Shaping a nanobody against the quinol monooxygenase YgiN

Our target is the bacterial quinol monooxygenase YgiN: MVTVVAKVVANKNSIEAVKAELLKLVAPTRKEAGCIEYRLHQDNTDPATFIFYENWESMEHLGQHMESPHFKAYIAAVDGLVADKTVHLMTEL

Our starting binder is this nanobody: QVQLVESGGGLVQAGGSLRLSCAASRRIDDKYAMAWFRQAPGKEREFVAKINWLVNRTTYGDSVKGRFTISRDKGKNTVYLQMDSLKPEDTAVYYCAAGDFYFAGTGASQYDYWGQGTQVTVSS

Modelled complex:
């Protein structure tokens, strides 16, 4: 099992556009093989900050997710609208 | 702070082969995807190929699928582009790039580190 924490910080004038694109990911991703958990959050203090919390059965399933049409569409749609992005791949101890 | 240096460009006849190398100044963390882009005169920079080591995936632009192969030499911090069945339309400056494995797709703006480029010229 691999845990993913992915943070996306929208440009201040793009918050609603980025939010809309991130929301489009949720339902299709939850239907993917190997998706155990896929949840999108918005920071309570900084409305530009969004965090995905994800659990996948394997790195192979995460790789398939990253090749999916909905993931590729998201990456293309938010290009130029995001001020910061980070990702952590983690193993539960 | 990663420096990328391309080599292996040159003049080649149509139908020929060429192998490009991209050397990194230090070991590239597996969390980086490595990519090749190319730019012909008067055109926008075009995605060619990407290798994503952490999830064991390669991706190719439609115009090069089946002719080009991206690979990585573990331990030497070198990425290769094998170019076979070359066509005059493949003439361009080829750039090596590195970006985050998760966020870097086919758009040039998604890559953080770039080499200086190497010229490939394919004559008919």
């Amino acid at each position: 099992m691999v845990t993913v924490v992915a943070k996306v910080v929208a440009n201040k004038n793009s918050i609603e556009a980025v939010k809309a694109e991130l929301l489009k990911l949720v339902a299709p991703t939850r239907k993917e093989a190997g998706c155990i958990e896929y949840r999108l959050h918005q920071d309570n203090t900084d409305p530009a900050t969004f965090i995905f919390y994800e659990n996948w059965e394997s790195m192979e399933h995460l790789g398939q997710h990253m090749e999916s049409p909905h993931f590729k569409a998201y990456i293309a749609a938010v290009d130029g609208l995001v001020a910061d992005k980070t990702v952590h791949l983690m193993t539960e101890l | 702070q990663v420096q990328l240096v391309e080599s292996g460009g040159g003049l080649v006849q149509a139908g020929g082969s060429l192998r490009l190398s991209c050397a990194a100044s230090r070991r590239i963390d597996d969390k980086y995807a490595m990519a090749w882009f190319r730019q012909a005169p008067g055109k926008e920079r075009e995605f060619v190929a990407k290798i994503n080591w952490l999830v064991n995936r390669t991706t190719y632009g439609d115009s090069v699928k089946g002719r080009f192969t991206i690979s990585r030499d573990k331990g030497k911090n070198t990425v290769y582009l094998q170019m076979d069945s070359l066509k005059p339309e493949d003439t361009a400056v080829y750039y090596c790039a590195a970006g985050d494995f998760y966020f870097a797709g086919t758009g040039a703006s998604q890559y953080d580190y770039w080499g200086q480029g190497t010229q490939v010229t394919v004559s008919s």

The site spans a helical stretch of the target, including Met66 and Phe71, and neighbouring strands carrying Ala6, Val87 and Leu89. The nanobody's CDR2 loop lies along the helical side, while its CDR3 loop brings Phe101, Tyr102 and Phe103 against largely hydrophobic surface. Numbering runs sequentially along each chain, not by an antibody scheme.

Every structure here, and every verdict on binding, is computed rather than measured. The residues that change always belong to the binder, and the partners they touch belong to the target.

We begin with Arg57Thr in CDR2, plus Phe103Trp and Gln110Asn in CDR3. Arg57 forms a salt bridge with Glu60 and rests on Gly63 and Gln64. Phe103 lies against Lys85, Thr86 and Val87, while Gln110 only grazes Ile75 and Asp79. Predicted binding is weaker. Trp103 reaches Ala6, Val8, Tyr74 and Lys85, and Asn110 hydrogen-bonds to Lys85, but Thr57 finds no steady partner and the binder's Val55 slips off Gly63 and Met66. The loosened CDR2 may outweigh the gains.

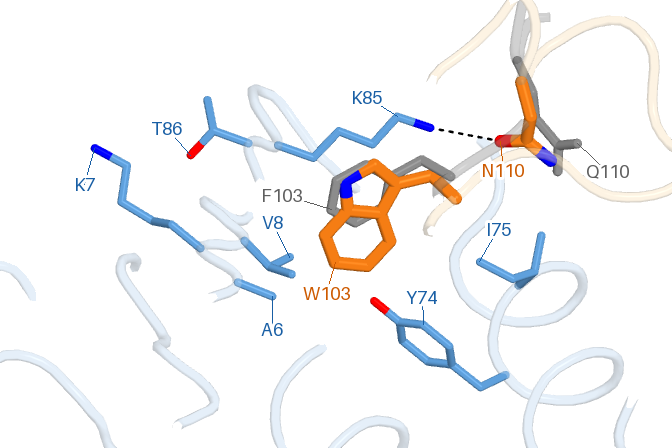
Phe103Trp and Gln110Asn near the target's Val8, Tyr74 and Lys85, with old side chains gray, new ones orange and target residues blue. Here and below, any dashes link polar atoms that lie close in one sampled model; the discussion ignores those that don't recur across predictions.

Back on the starting design, we combine Phe103Tyr, Ser109Arg and Gln110Arg in CDR3. Phe103 covers the strand at Lys85 to Val87, Ser109 hydrogen-bonds to Asp79, and Gln110 skims the surface. This mutant is expected to be a much weaker binder. No reliable complex emerges, so we have no contacts to read. Adjacent arginines may be too bulky here, even with an acidic residue nearby.

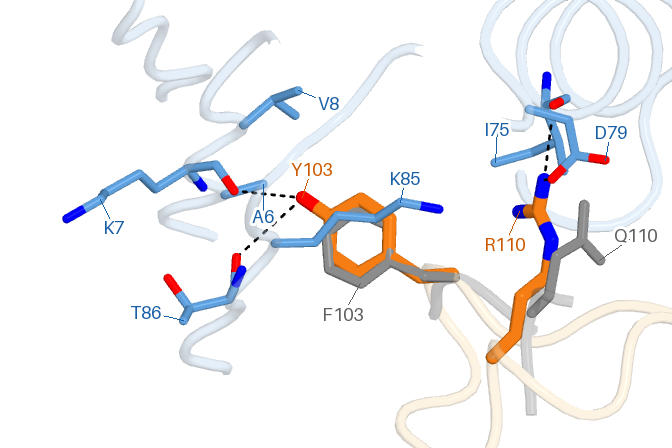
Phe103Tyr and Gln110Arg beside the target's Ile75, Asp79 and Lys85.

Now take Arg57Asn, Phe103Trp and Ser109Lys, replacing the partners of Glu60, the Lys85 strand and Asp79 respectively. These changes are expected to reduce affinity, and the binder's placement is uncertain. Disturbing polar contacts in both loops at once could be responsible. We keep the starting design.

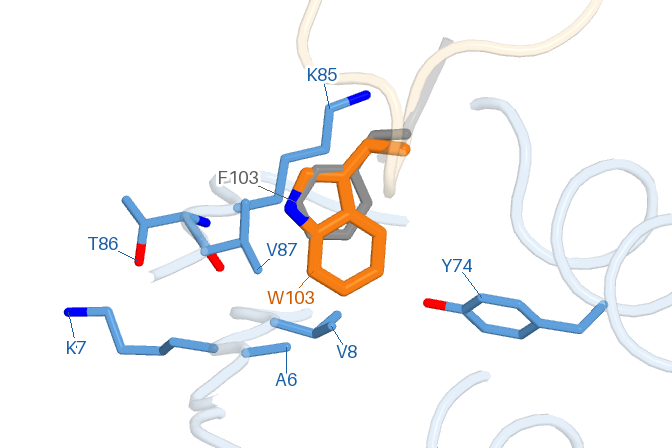
Phe103Trp among the target's Val8, Tyr74, Lys85 and Val87.

Next, Arg57Thr comes with Phe101Trp and Gly107Leu in CDR3. Arg57 has its salt bridge, Phe101 sits against Met66, Val87 and Leu89, and Gly107 has no lasting contact. Predicted binding is stronger, making this the best design so far. Thr57 settles against Gly63 and Glu67, Trp101 extends to Leu62, and Leu107 meets Ala76 and Asp79. The binder's Lys50 also gains a salt bridge with Glu67. More buried hydrophobic surface is a plausible reason, although no single change can take the credit. The Glu60 salt bridge appears dispensable in this combination.

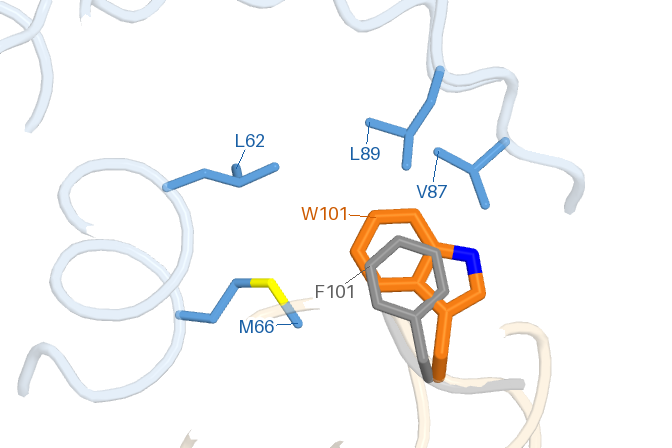
Phe101Trp with the target's Leu62, Met66, Val87 and Leu89.

On that new background, consider Tyr102Leu alone. The tyrosine nestles among Ala6, Met66, Phe71 and Val87 and hydrogen-bonds to the target's Glu54. The change is expected to reduce affinity sharply, and no dependable binding position is found. Leucine is hydrophobic, but it has neither the flat ring nor the hydroxyl, and this pocket probably wants one or both.

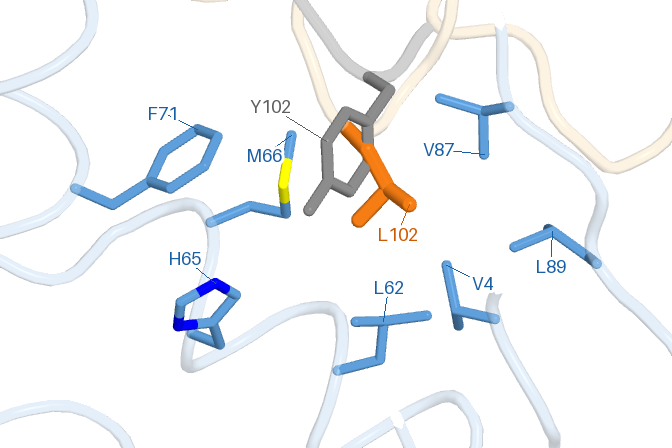
Tyr102Leu near the target's Met66, Phe71 and Val87.

What about Val55Ile in CDR2? In the best design so far, the valine fits against Leu62, Gly63 and Met66. We get a weaker predicted binder. Isoleucine keeps Gly63 and Met66 but loses Leu62. The binder's Lys50 also loses its salt bridge, Thr57 leaves Gly63, and Trp101 leaves Leu89. Perhaps one extra methyl group is enough to nudge the loop off the helix.

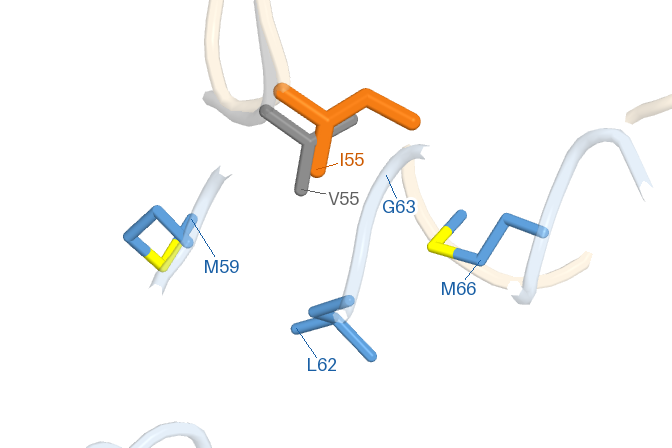
Val55Ile facing the target's Leu62, Gly63 and Met66.

Then comes Phe103Leu, replacing the ring that lies along Lys85, Thr86 and Val87. Predicted binding is far weaker, with no trustworthy model of the complex. A smaller, branched side chain probably cannot cover this strand surface as a broad aromatic face does.

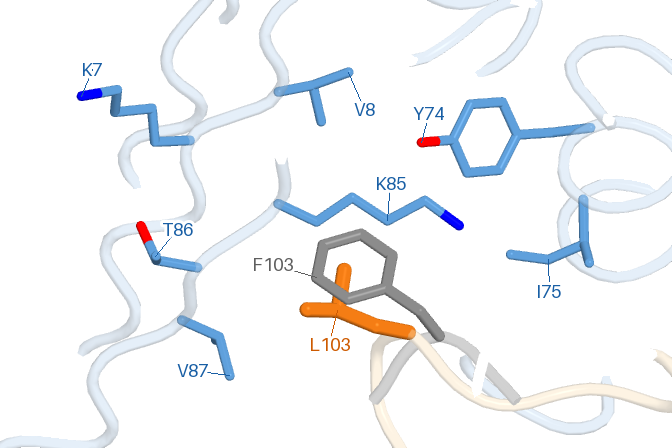
Phe103Leu near the target's Lys85, Thr86 and Val87.

Thr59Gly removes a CDR2 side chain that touches Glu67 and hydrogen-bonds to it. Expected affinity is essentially unchanged. Glycine makes no steady contact, while the binder's Tyr102 picks up Val4 and Trp101 loses Leu89. The hydrogen bond seems to add little, perhaps because water can replace it. The best design so far keeps its threonine.

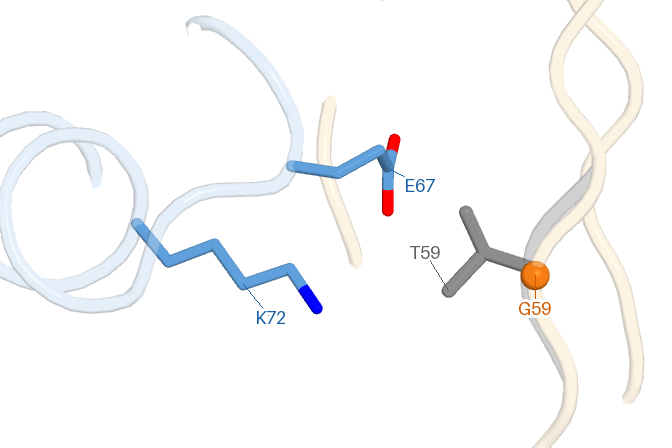
Thr59Gly with the target's Glu67 and Lys72.

We turn to Thr106Leu, at a CDR3 position with no persistent target contact. This change is expected to enhance affinity, and we carry it forward. Yet the leucine has no steady partner either, and the binder's Trp101 loses touch with Leu89. The contacts do not explain the gain.

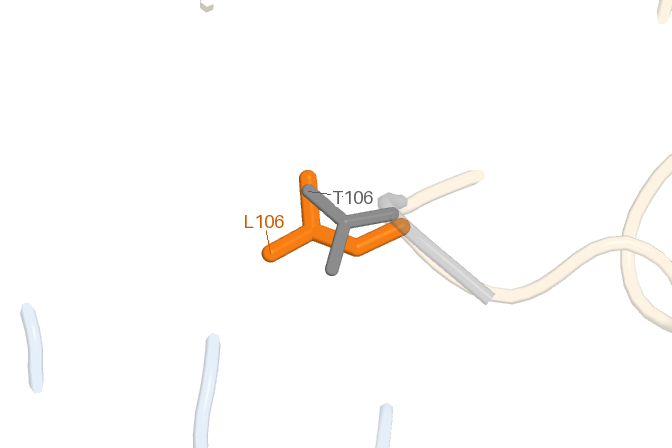
Thr106Leu, with no target residue close enough to be drawn.

To this we add Lys31Arg in CDR1, with Phe103Trp and Gly105Ser in CDR3. Lys31 has no regular partner, Phe103 now touches Val8 as well as Lys85 to Val87, and Gly105 just brushes Ile75. The mutant is expected to be a stronger binder and becomes the best design so far. Trp103 gives up Val87 but adds Ala6, Tyr74 and Ile75, bridging strands and helix. Arg31 stays free and Ser105 only brushes Lys72 and Ile75. Elsewhere in the binder, Trp101 regains Leu89 and Gln110 loses a hydrogen bond to the Ile75 backbone. The larger ring may help, but it is not tested alone, and it also appeared in mutants with weaker predicted binding.

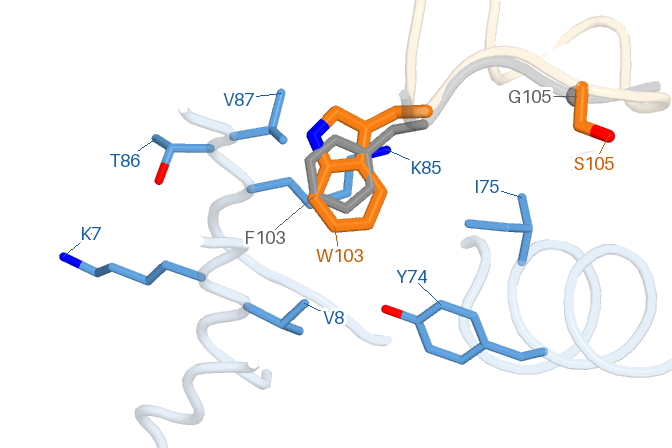
Phe103Trp and Gly105Ser near the target's Val8, Tyr74, Ile75 and Lys85.

Now we try Trp101Phe, Trp103Phe and Gln110Asn. Trp101 covers Leu62, Met66, Val87 and Leu89, Trp103 spans from Ala6 to Tyr74 and Lys85, and Gln110 is peripheral. Predicted binding stays about level. The phenylalanines return to their narrower starting footprints and Asn110 remains marginal. Meanwhile the binder's Arg31 hydrogen-bonds to the Val87 backbone and Ser105 settles on Ile75, which may compensate. So tryptophan does not look essential at either position, though the best design so far retains both.

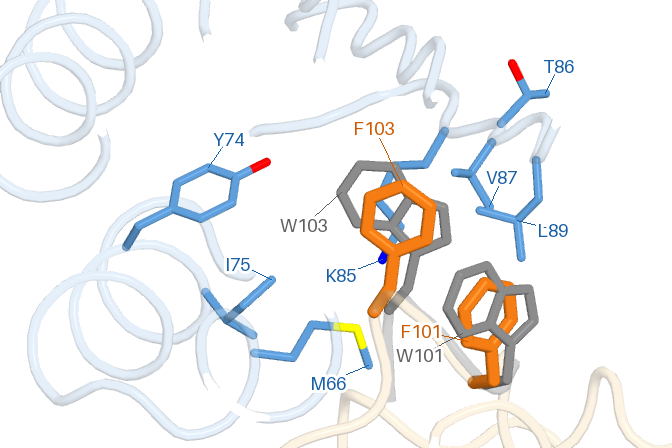
Trp103Phe and Trp101Phe with the target's Met66, Lys85, Val87 and Leu89.

The next mutant carries Val55Ser, Tyr102Ser and Trp103Tyr. Val55 rests on the helix at Gly63 and Met66, Tyr102 fills the pocket by Phe71, and Trp103 reaches Val8 and Tyr74. Expected affinity falls steeply, and the binder cannot be placed with confidence. Small polar serines would leave hydrophobic surface uncovered, a likely cost, though the changes cannot be separated.

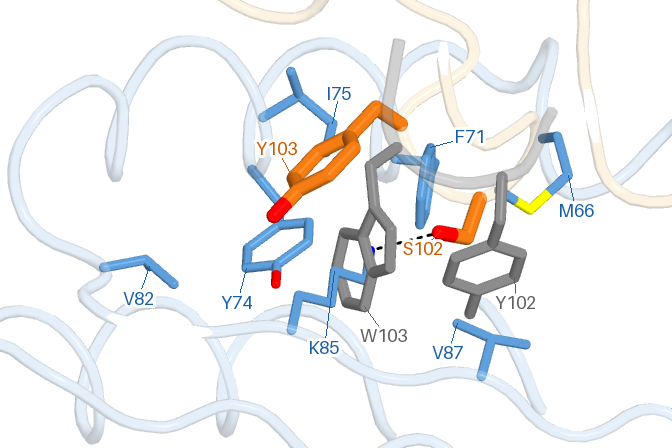
Trp103Tyr and Tyr102Ser near the target's Met66, Phe71, Tyr74 and Val87.

Within CDR3, we combine Asp100Leu, Tyr102Phe and Leu107Phe. Asp100 hardly meets Val87, Tyr102 hydrogen-bonds to the target's Glu54, and Leu107 leans on Ala76 and Asp79. The result is a much weaker predicted binder, without a convincing docked structure. Phenylalanine keeps the ring at 102 but cannot make that hydrogen bond. This could matter, as could altered loop shape or crowding from the other changes.

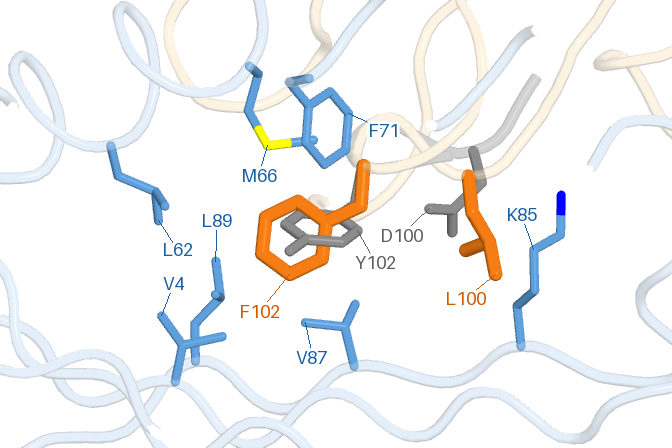
Tyr102Phe and Asp100Leu near the target's Met66, Phe71 and Val87.

Ser109Tyr is a single change to the small residue that hydrogen-bonds to Asp79. It is expected to reduce affinity greatly. The tyrosine still makes that hydrogen bond and also presses against Asp79, and the binder's Leu106 gains Lys72. However, Leu107 loses both Ala76 and Asp79, and Thr57 loses Glu67. The ring apparently displaces its neighbour, so keeping a hydrogen bond need not preserve the fit around it.

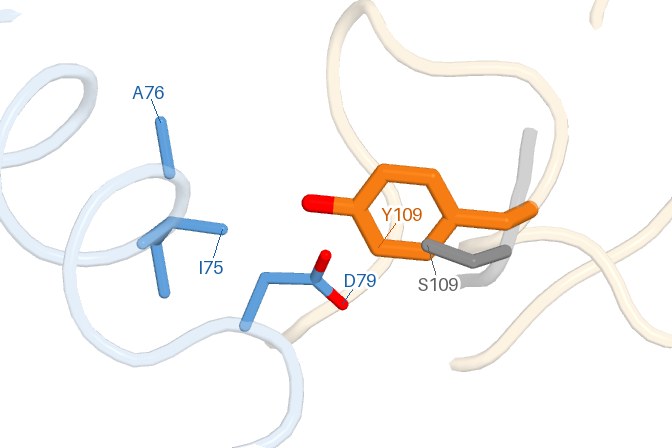
Ser109Tyr beside the target's Ile75, Ala76 and Asp79.

Take Tyr102Phe, Trp103Tyr and Ser109Arg together. The old residues supply the hydrogen bond to Glu54, the broad contact around Tyr74, and the hydrogen bond to Asp79. Predicted binding is much weaker, and the complex is poorly defined. Each change has already featured in a combination that fared similarly, so all remain suspects.

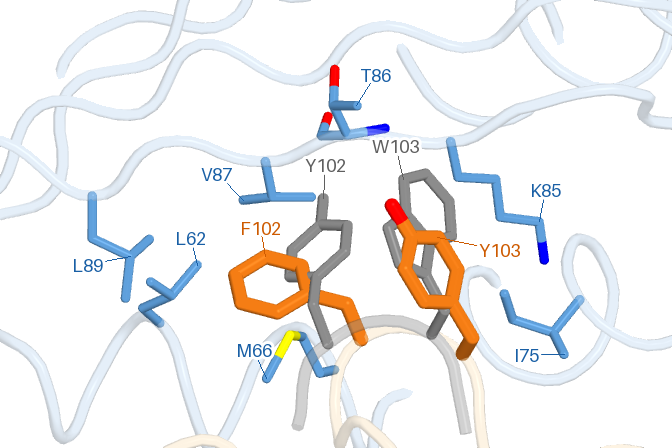
Tyr102Phe and Trp103Tyr near the target's Met66, Ile75, Lys85 and Val87.

Another mutant brings together Tyr102His, Ser105Glu and Leu107Tyr. Tyr102 occupies its pocket, Ser105 lightly touches Lys72 and Ile75, and Leu107 covers Ala76 and Asp79. We expect a far weaker binder, and no arrangement is reliably predicted. Histidine is shorter and more polar than tyrosine, so it may neither fill the pocket nor reach the target's Glu54. The larger side chains at 105 and 107 may contribute too.

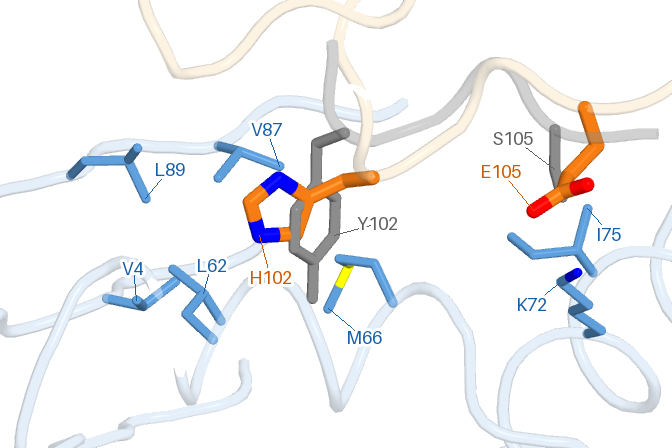
Tyr102His and Ser105Glu near the target's Met66, Lys72, Ile75 and Val87.

The best design overall carries Lys31Arg, Arg57Thr, Phe101Trp, Phe103Trp, Gly105Ser, Thr106Leu and Gly107Leu. Its predicted binding is far stronger than at the start, and its interface is modelled with confidence.

Here is its sequence: QVQLVESGGGLVQAGGSLRLSCAASRRIDDRYAMAWFRQAPGKEREFVAKINWLVNTTTYGDSVKGRFTISRDKGKNTVYLQMDSLKPEDTAVYYCAAGDWYWASLLASQYDYWGQGTQVTVSS

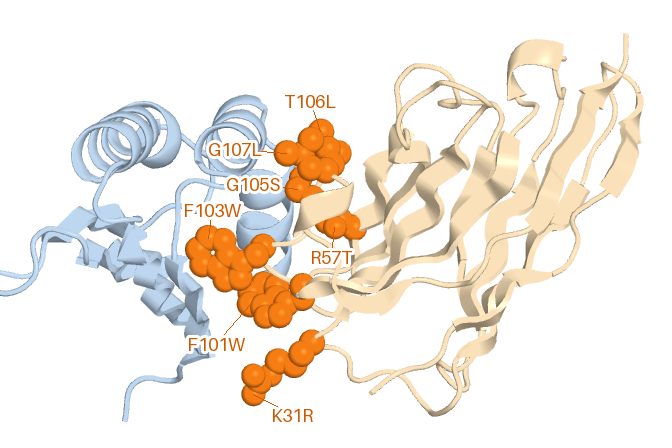
The whole final complex, with the target pale blue, the binder pale orange and side chains that differ from the start as orange spheres.

So what does this target want? The predictions favor an aromatic core at binder positions 101 to 103. Tyrosine belongs at 102, with its ring against the target's Met66 and Phe71 and its hydroxyl toward Glu54; every mutant replacing it has much weaker predicted binding. Tryptophan or phenylalanine can serve at 101, over the target's Met66 and Val87, and at 103, beside its Lys85.

Around that core, the predictions favor compact side chains in the binder: Val55 against the helix and Ser109 at the target's Asp79. Leu106 helps for reasons the contacts leave open, while Thr57 and Leu107 are supported as part of a combination, and the hydrogen bond from Thr59 seems optional. They argue against leucine at 102 or 103, isoleucine at 55 and bulk at 109, and more tentatively against tyrosine at 103 or aromatic rings at 107, which were tried only alongside other changes.